Client: The target is a GYD domain-containing protein from Chloroflexota.

Target sequence: MKHMAILTHGPETCAAAIAEIGDKANSALAQLEVGSEKNGVTIEGFWVDPPGHQFYLLADAPNAHAVSQLTVELQLFHWNTVDIHAVITVEEARSLIAH

Starting nanobody: QVQLQESGGGLVQAGGSLRLSCAASGSTSDILVRGWYRQAPGKEREFVAGIFLSFQTKYADSVKGRFTISRDNAKNTVYLQMNSLKPEDTAVYYCAVSTNFLPFYYNIVGDPLYYWGQGTQVTVSS

Predicted complex (target, then binder):
């Protein structure tokens, strides 16, 4: 099932401005592919919104807890608010309302 | 420590194709950004293409639709497929990698976090 995870941080925890936070972000990203496999998560996309202080992760996972656990293991949870949304395609939504 | 070994440069006629390769060795597990830059005689080094992990690619406007960056994780190798080559593509092409994601998103001039290859000459004749 597809999930959109939105990770939000503030200017005071910006990876671009603060070297210690940048090191945490780079370390998390270096672990992302291995950690996703370990947690049954397939990463389908990853985006950075530098002005918005946000990361966007599109993941296929069994549930939102698998995505949440990944963010904890990568130590992203400590400096980001993590919002996880189960999402479907427009085609999948049409299939639900066909009945 | 990361070492880069470039290959695939050479002389080609306009409209032709080349594929550049850059093999990385050493401490490669922390590499987040891989890319290609080029420098023509009398010009500054300019960005050509970049790839962030397996997720996103970027291209200079001058090469969009003609060049394709890709990577082979098993070989720790990044490629630049260059099609429809023009004489203005003549330059020394440099492989670059970073353990920092910022250069990919902020395009910071003179980024100190890149490791650089020695360069490979590409010459496109008319």

Consultant: Every structure and outcome here is a computed prediction, and none rests on a binding measurement.

Client: Numbering each chain sequentially, what happens with the binder's phenylalanine 101 to tyrosine?

Consultant: Predicted binding is far weaker. In the starting design, this CDR3 ring sits against the target's Ala15, Ala25, Leu29, Val48 and Phe55, while its backbone hydrogen-bonds to Asn26. The variant has no reliable pose, so whether the added hydroxyl fits poorly in this background is uncertain.

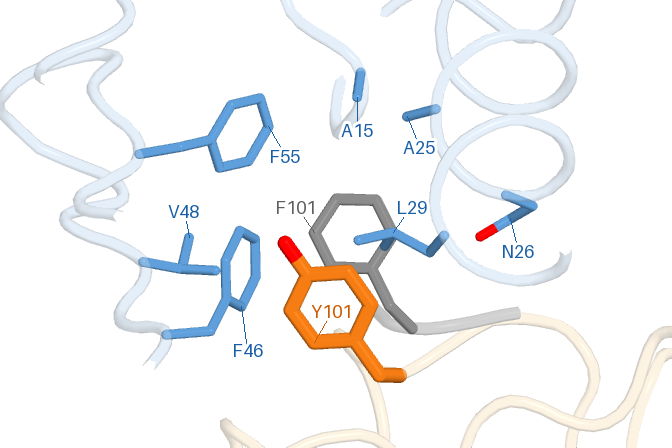
Phenylalanine 101 to tyrosine, overlaid on the earlier pose near target Ala25, Leu29, Val48 and Phe55, with the old side chain gray, the new one orange and target residues blue. In every panel, a dashed line is a polar contact in that particular model; the text goes by what most predictions agree on, which may be fewer bonds.

Client: What about aspartate 30 to glutamate in CDR1?

Consultant: Predicted binding is essentially unchanged. Either acid only grazes the target's Ala30, so the extra length seems to offer nothing. The starting design remains the running best.

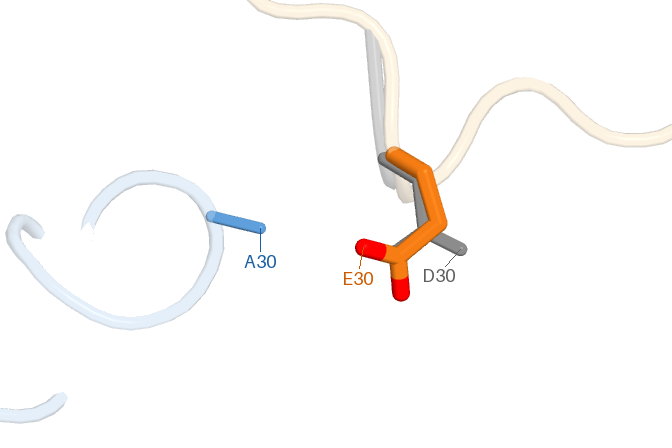
Aspartate 30 to glutamate, beside target Ala30.

Client: And tyrosine 105 to serine in CDR3?

Consultant: That is expected to reduce affinity sharply. Tyr105 rests on the target's Val48, and the variant cannot be placed with confidence. Serine is probably too small and polar to cover that hydrophobic strand residue.

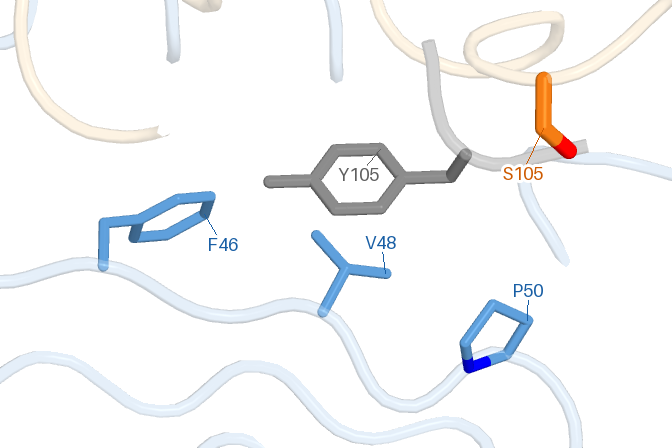
Tyrosine 105 to serine, overlaid on the earlier pose near target Phe46, Val48 and Pro50.

Client: How does the binder's phenylalanine 55 to isoleucine fare?

Consultant: It outperforms the start in silico and becomes the running best. The CDR2 ring lay against the target's Leu32, Ile43 and Phe46, whereas isoleucine meets Ile43 and Gly45. Elsewhere, binder Leu53 picks up target Leu32, and binder Tyr105 now both touches target Phe46 and hydrogen-bonds to its backbone. A more compact hydrophobic side chain may let the loops settle closer to the strand.

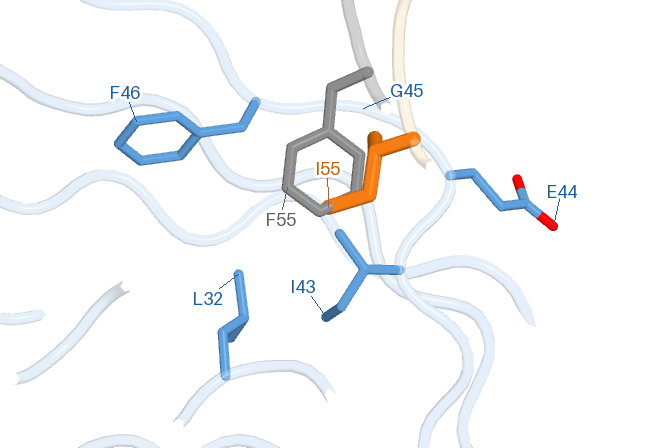
Phenylalanine 55 to isoleucine, with target Leu32, Ile43, Gly45 and Phe46.

Client: With Ile55 in place, what does leucine 102 to tryptophan do?

Consultant: It performs about equally in silico and is not kept. Leucine touches the target's Ala16, and tryptophan also reaches Ala15. Binder Asn100 gains a hydrogen bond to target Asn26, while binder Phe101 gains target Phe46 but loses Ala15, Ala25 and Phe55. The gains and losses appear to cancel.

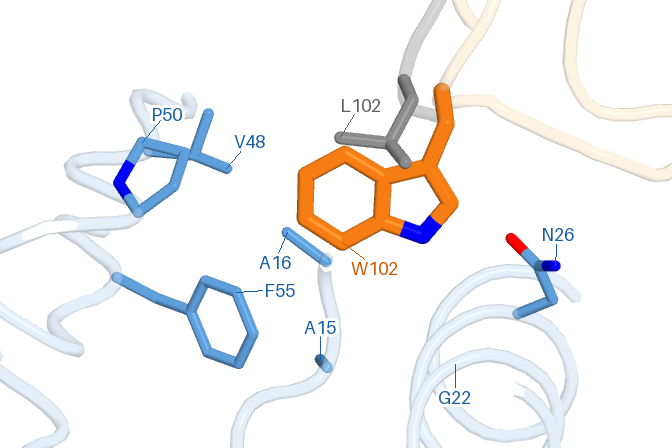
Leucine 102 to tryptophan, near target Ala15, Ala16 and Asn26.

Client: What about the binder's leucine 32 to threonine?

Consultant: It is predicted to impair binding severely. This CDR1 leucine lies along a target helix, against Asn26, Leu29 and Ala30. Threonine yields no dependable pose, plausibly because a shorter, more polar side chain cannot span that surface.

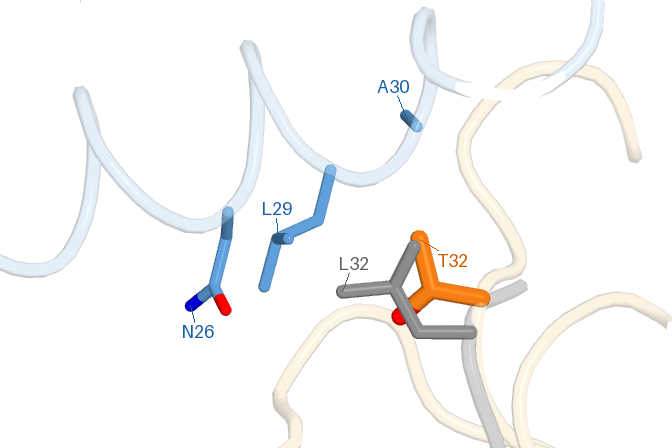
Leucine 32 to threonine, with target Asn26, Leu29 and Ala30.

Client: Suppose we combine phenylalanine 52 to tyrosine with tyrosine 105 to lysine.

Consultant: The pair badly underperforms the running best in silico. Binder Phe52 nestles against the target's Leu29 and Phe46, and Tyr105 covers Phe46 and Val48. Adding a hydroxyl or a charge could disturb these hydrophobic contacts, but the variant's placement is uncertain and neither change can be singled out.

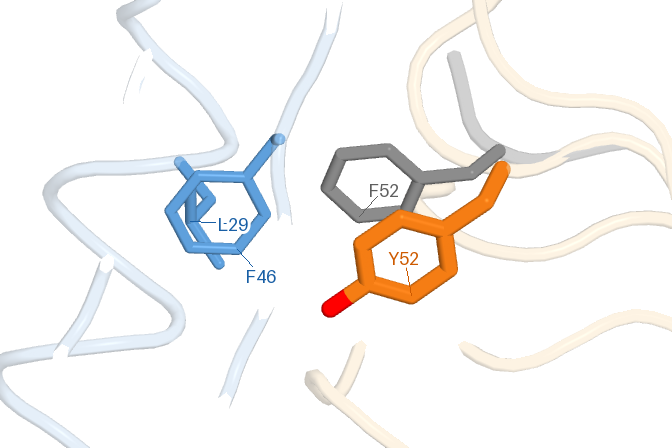
Phenylalanine 52 to tyrosine, overlaid on the earlier pose with target Leu29 and Phe46.

Client: And glutamine 56 to phenylalanine with asparagine 100 to leucine?

Consultant: Predicted binding is much weaker, with no trustworthy pose. Binder Gln56 touches the target's Phe46 and hydrogen-bonds to its backbone, while Asn100 only brushes target Asn26. A phenylalanine side chain cannot make that bond, which is a possible cause, though the leucine may contribute too.

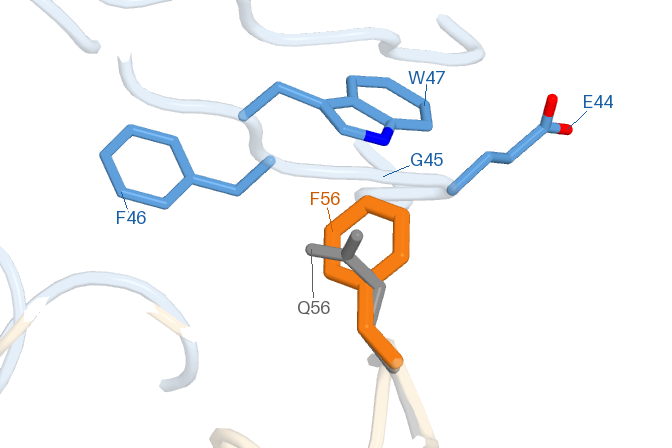
Glutamine 56 to phenylalanine, overlaid on the earlier pose near target Gly45, Phe46 and Trp47.

Client: What comes of serine 29 to threonine plus tyrosine 105 to glutamine?

Consultant: Together they are expected to reduce affinity greatly, and no clear pose emerges. Binder Ser29 hardly reaches the target's Ala30, so the likelier cause is losing the ring over target Phe46 and Val48, although the two changes are not separated.

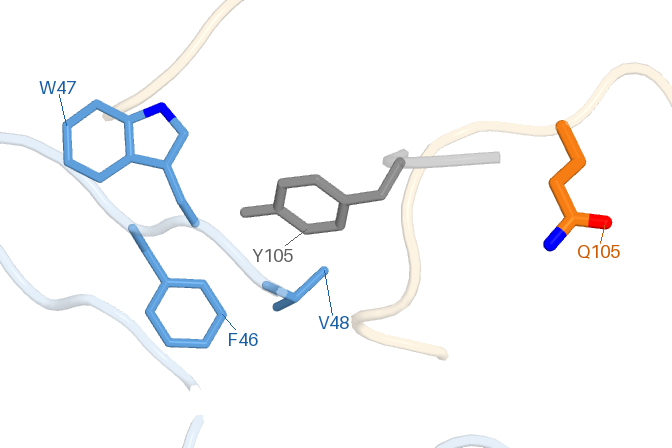
Tyrosine 105 to glutamine, overlaid on the earlier pose with target Phe46, Trp47 and Val48.

Client: How about the binder's leucine 32 to serine with tyrosine 105 to histidine?

Consultant: This candidate also underperforms heavily in silico and lacks a credible pose. Serine removes most of the side chain that met the target's Asn26, Leu29 and Ala30, and histidine offers target Phe46 and Val48 a smaller, more polar ring. Either could be responsible.

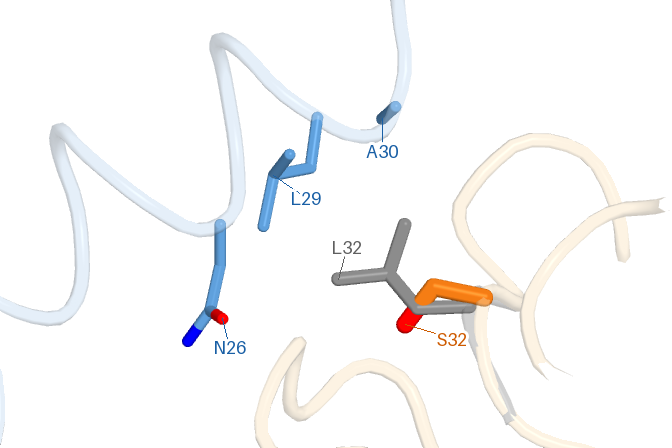
Leucine 32 to serine, overlaid on the earlier pose with target Asn26, Leu29 and Ala30.

Client: What does isoleucine 55 to threonine do?

Consultant: Predicted binding is far weaker, and the binder has no settled placement. Isoleucine covers the target's Ile43 and Gly45. Threonine is similarly branched but smaller and polar, which suggests that this spot needs hydrophobic surface as well as compactness. The Ile55 design remains the running best.

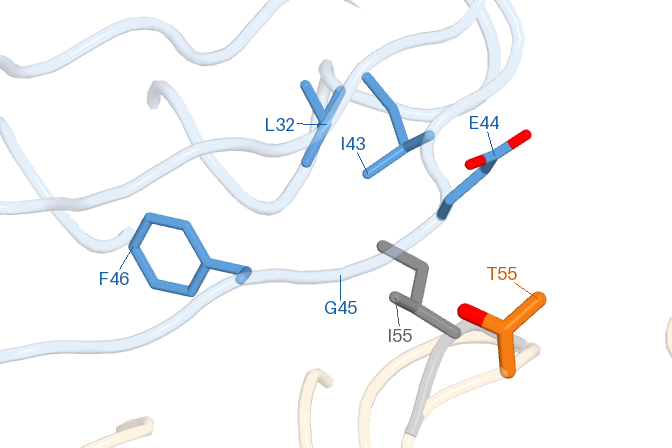
Isoleucine 55 to threonine, overlaid on the earlier pose near target Ile43, Gly45 and Phe46.

Client: And tyrosine 105 to phenylalanine together with glycine 110 to serine?

Consultant: The pair is predicted to improve binding, and both changes enter the running best. Phe105 stays against the target's Phe46 and Val48 but gives up the hydrogen bond to the Phe46 backbone, so that bond appears dispensable here. Neither glycine nor serine at 110 makes lasting contact with the target. Serine might affect the shape of CDR3, so the credit cannot be assigned to either change alone.

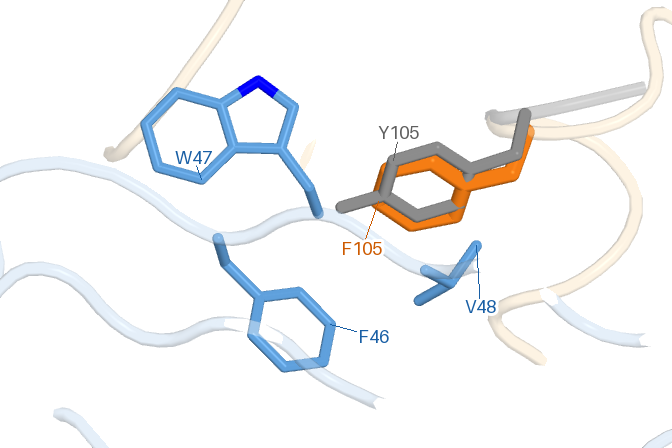
Tyrosine 105 to phenylalanine, with target Phe46, Trp47 and Val48.

Client: On this background, what does phenylalanine 101 to tyrosine do?

Consultant: Here it is expected to enhance affinity, and it joins the running best. Tyr101 keeps the contacts with the target's Ala25, Leu29, Val48 and Phe55 and the backbone hydrogen bond to Asn26, but loses Ala15. These contacts do not explain the gain. The same change was strongly unfavorable in the starting design, so its effect seems to depend on one or more of the binder's Ile55, Phe105 and Ser110.

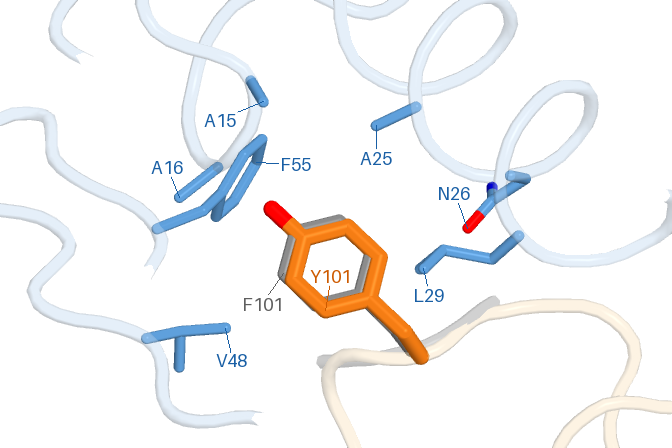
Phenylalanine 101 to tyrosine, among target Ala15, Ala25, Asn26, Leu29, Val48 and Phe55.

Client: What about tyrosine 106 to methionine?

Consultant: Predicted binding holds about level, so Tyr106 stays. Both side chains lean on the target's Pro50, suggesting that this contact does not require an aromatic ring.

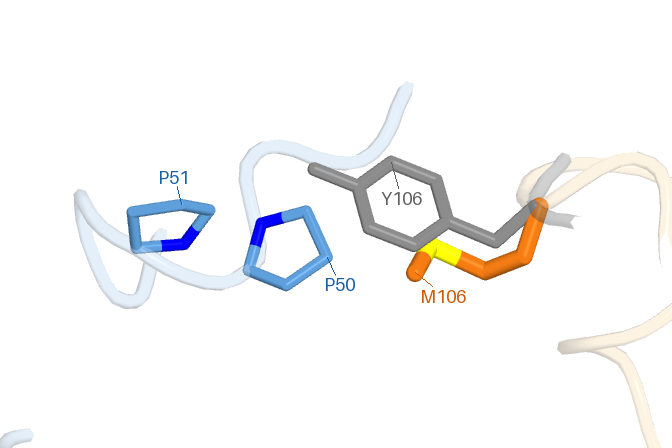
Tyrosine 106 to methionine, beside target Pro50 and Pro51.

Client: And leucine 53 to tryptophan in CDR2?

Consultant: That is predicted to impair binding markedly, and it is not kept. Leu53 fits against the target's helical Leu32 and Glu33. The much larger indole may not have room there, though without a reliable pose this is only an inference.

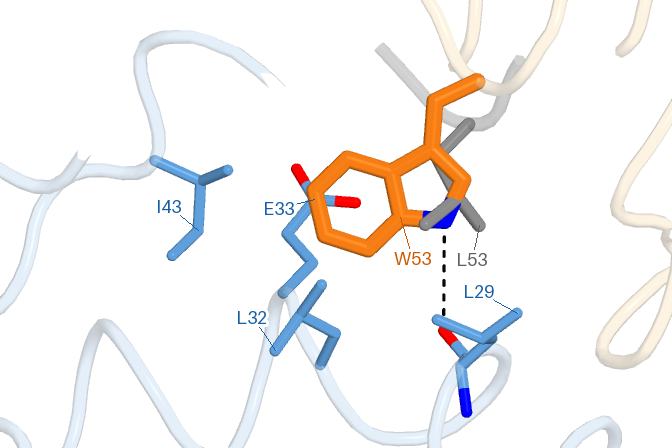
Leucine 53 to tryptophan, overlaid on the earlier pose near target Leu29, Leu32, Glu33 and Ile43.

Client: How does asparagine 107 to glycine fare?

Consultant: It makes no appreciable difference in silico, and Asn107 stays. Neither residue has a persistent contact with the target.

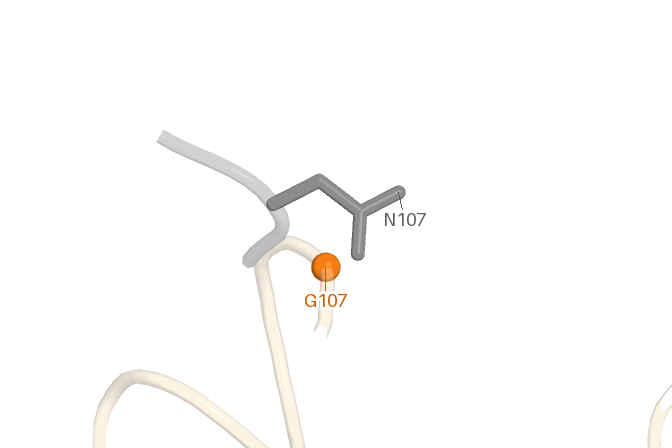
Asparagine 107 to glycine, with no target residue close enough to be drawn.

Client: Which design is best overall?

Consultant: The one carrying phenylalanine 55 to isoleucine, phenylalanine 101 to tyrosine, tyrosine 105 to phenylalanine and glycine 110 to serine. Its predicted binding is far stronger than the start's, although confidence in its modelled interface is only moderate.

Final sequence: QVQLQESGGGLVQAGGSLRLSCAASGSTSDILVRGWYRQAPGKEREFVAGIFLSIQTKYADSVKGRFTISRDNAKNTVYLQMNSLKPEDTAVYYCAVSTNYLPFFYNIVSDPLYYWGQGTQVTVSS

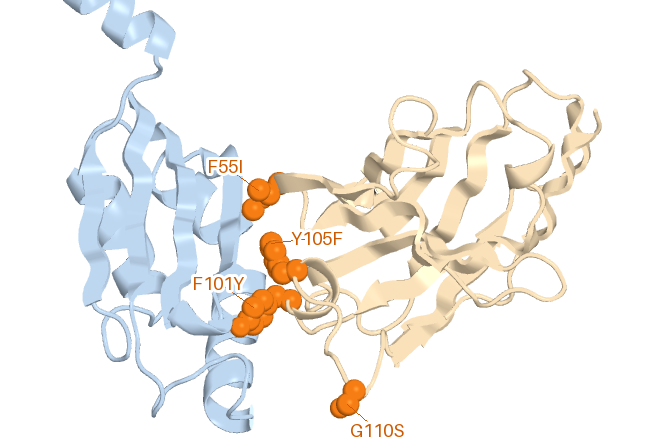
The final complex, with the target pale blue, the binder pale orange and side chains that differ from the start as orange spheres.

Client: So what does this target want from a binder?

Consultant: The predictions favor hydrophobic cover across a helix and the neighboring strands. On the helix, binder Leu32 meets target Asn26, Leu29 and Ala30, and binder Leu53 meets target Leu32 and Glu33. Binder Phe52 bridges target Leu29 and Phe46. Position 55 does best with a compact hydrophobe over target Ile43 and Gly45.

In CDR3, they favor a large, mostly nonpolar ring at 105 over target Phe46 and Val48, and an aromatic at 101 against target Ala25, Leu29, Val48 and Phe55, with tyrosine preferred only in the later background. Hydrogen bonds complete the modelled interface, from binder Ser54 to target Glu33, Gln56 to the target's Phe46 backbone, and the backbone of 101 to target Asn26.

Binder positions 30, 102, 106 and 107 tolerate the changes tried. The predictions argue against small polar side chains at 32, 55 and 105, and against tryptophan at 53. Changes at 52 and 56 also call for caution, though they appear only in pairs.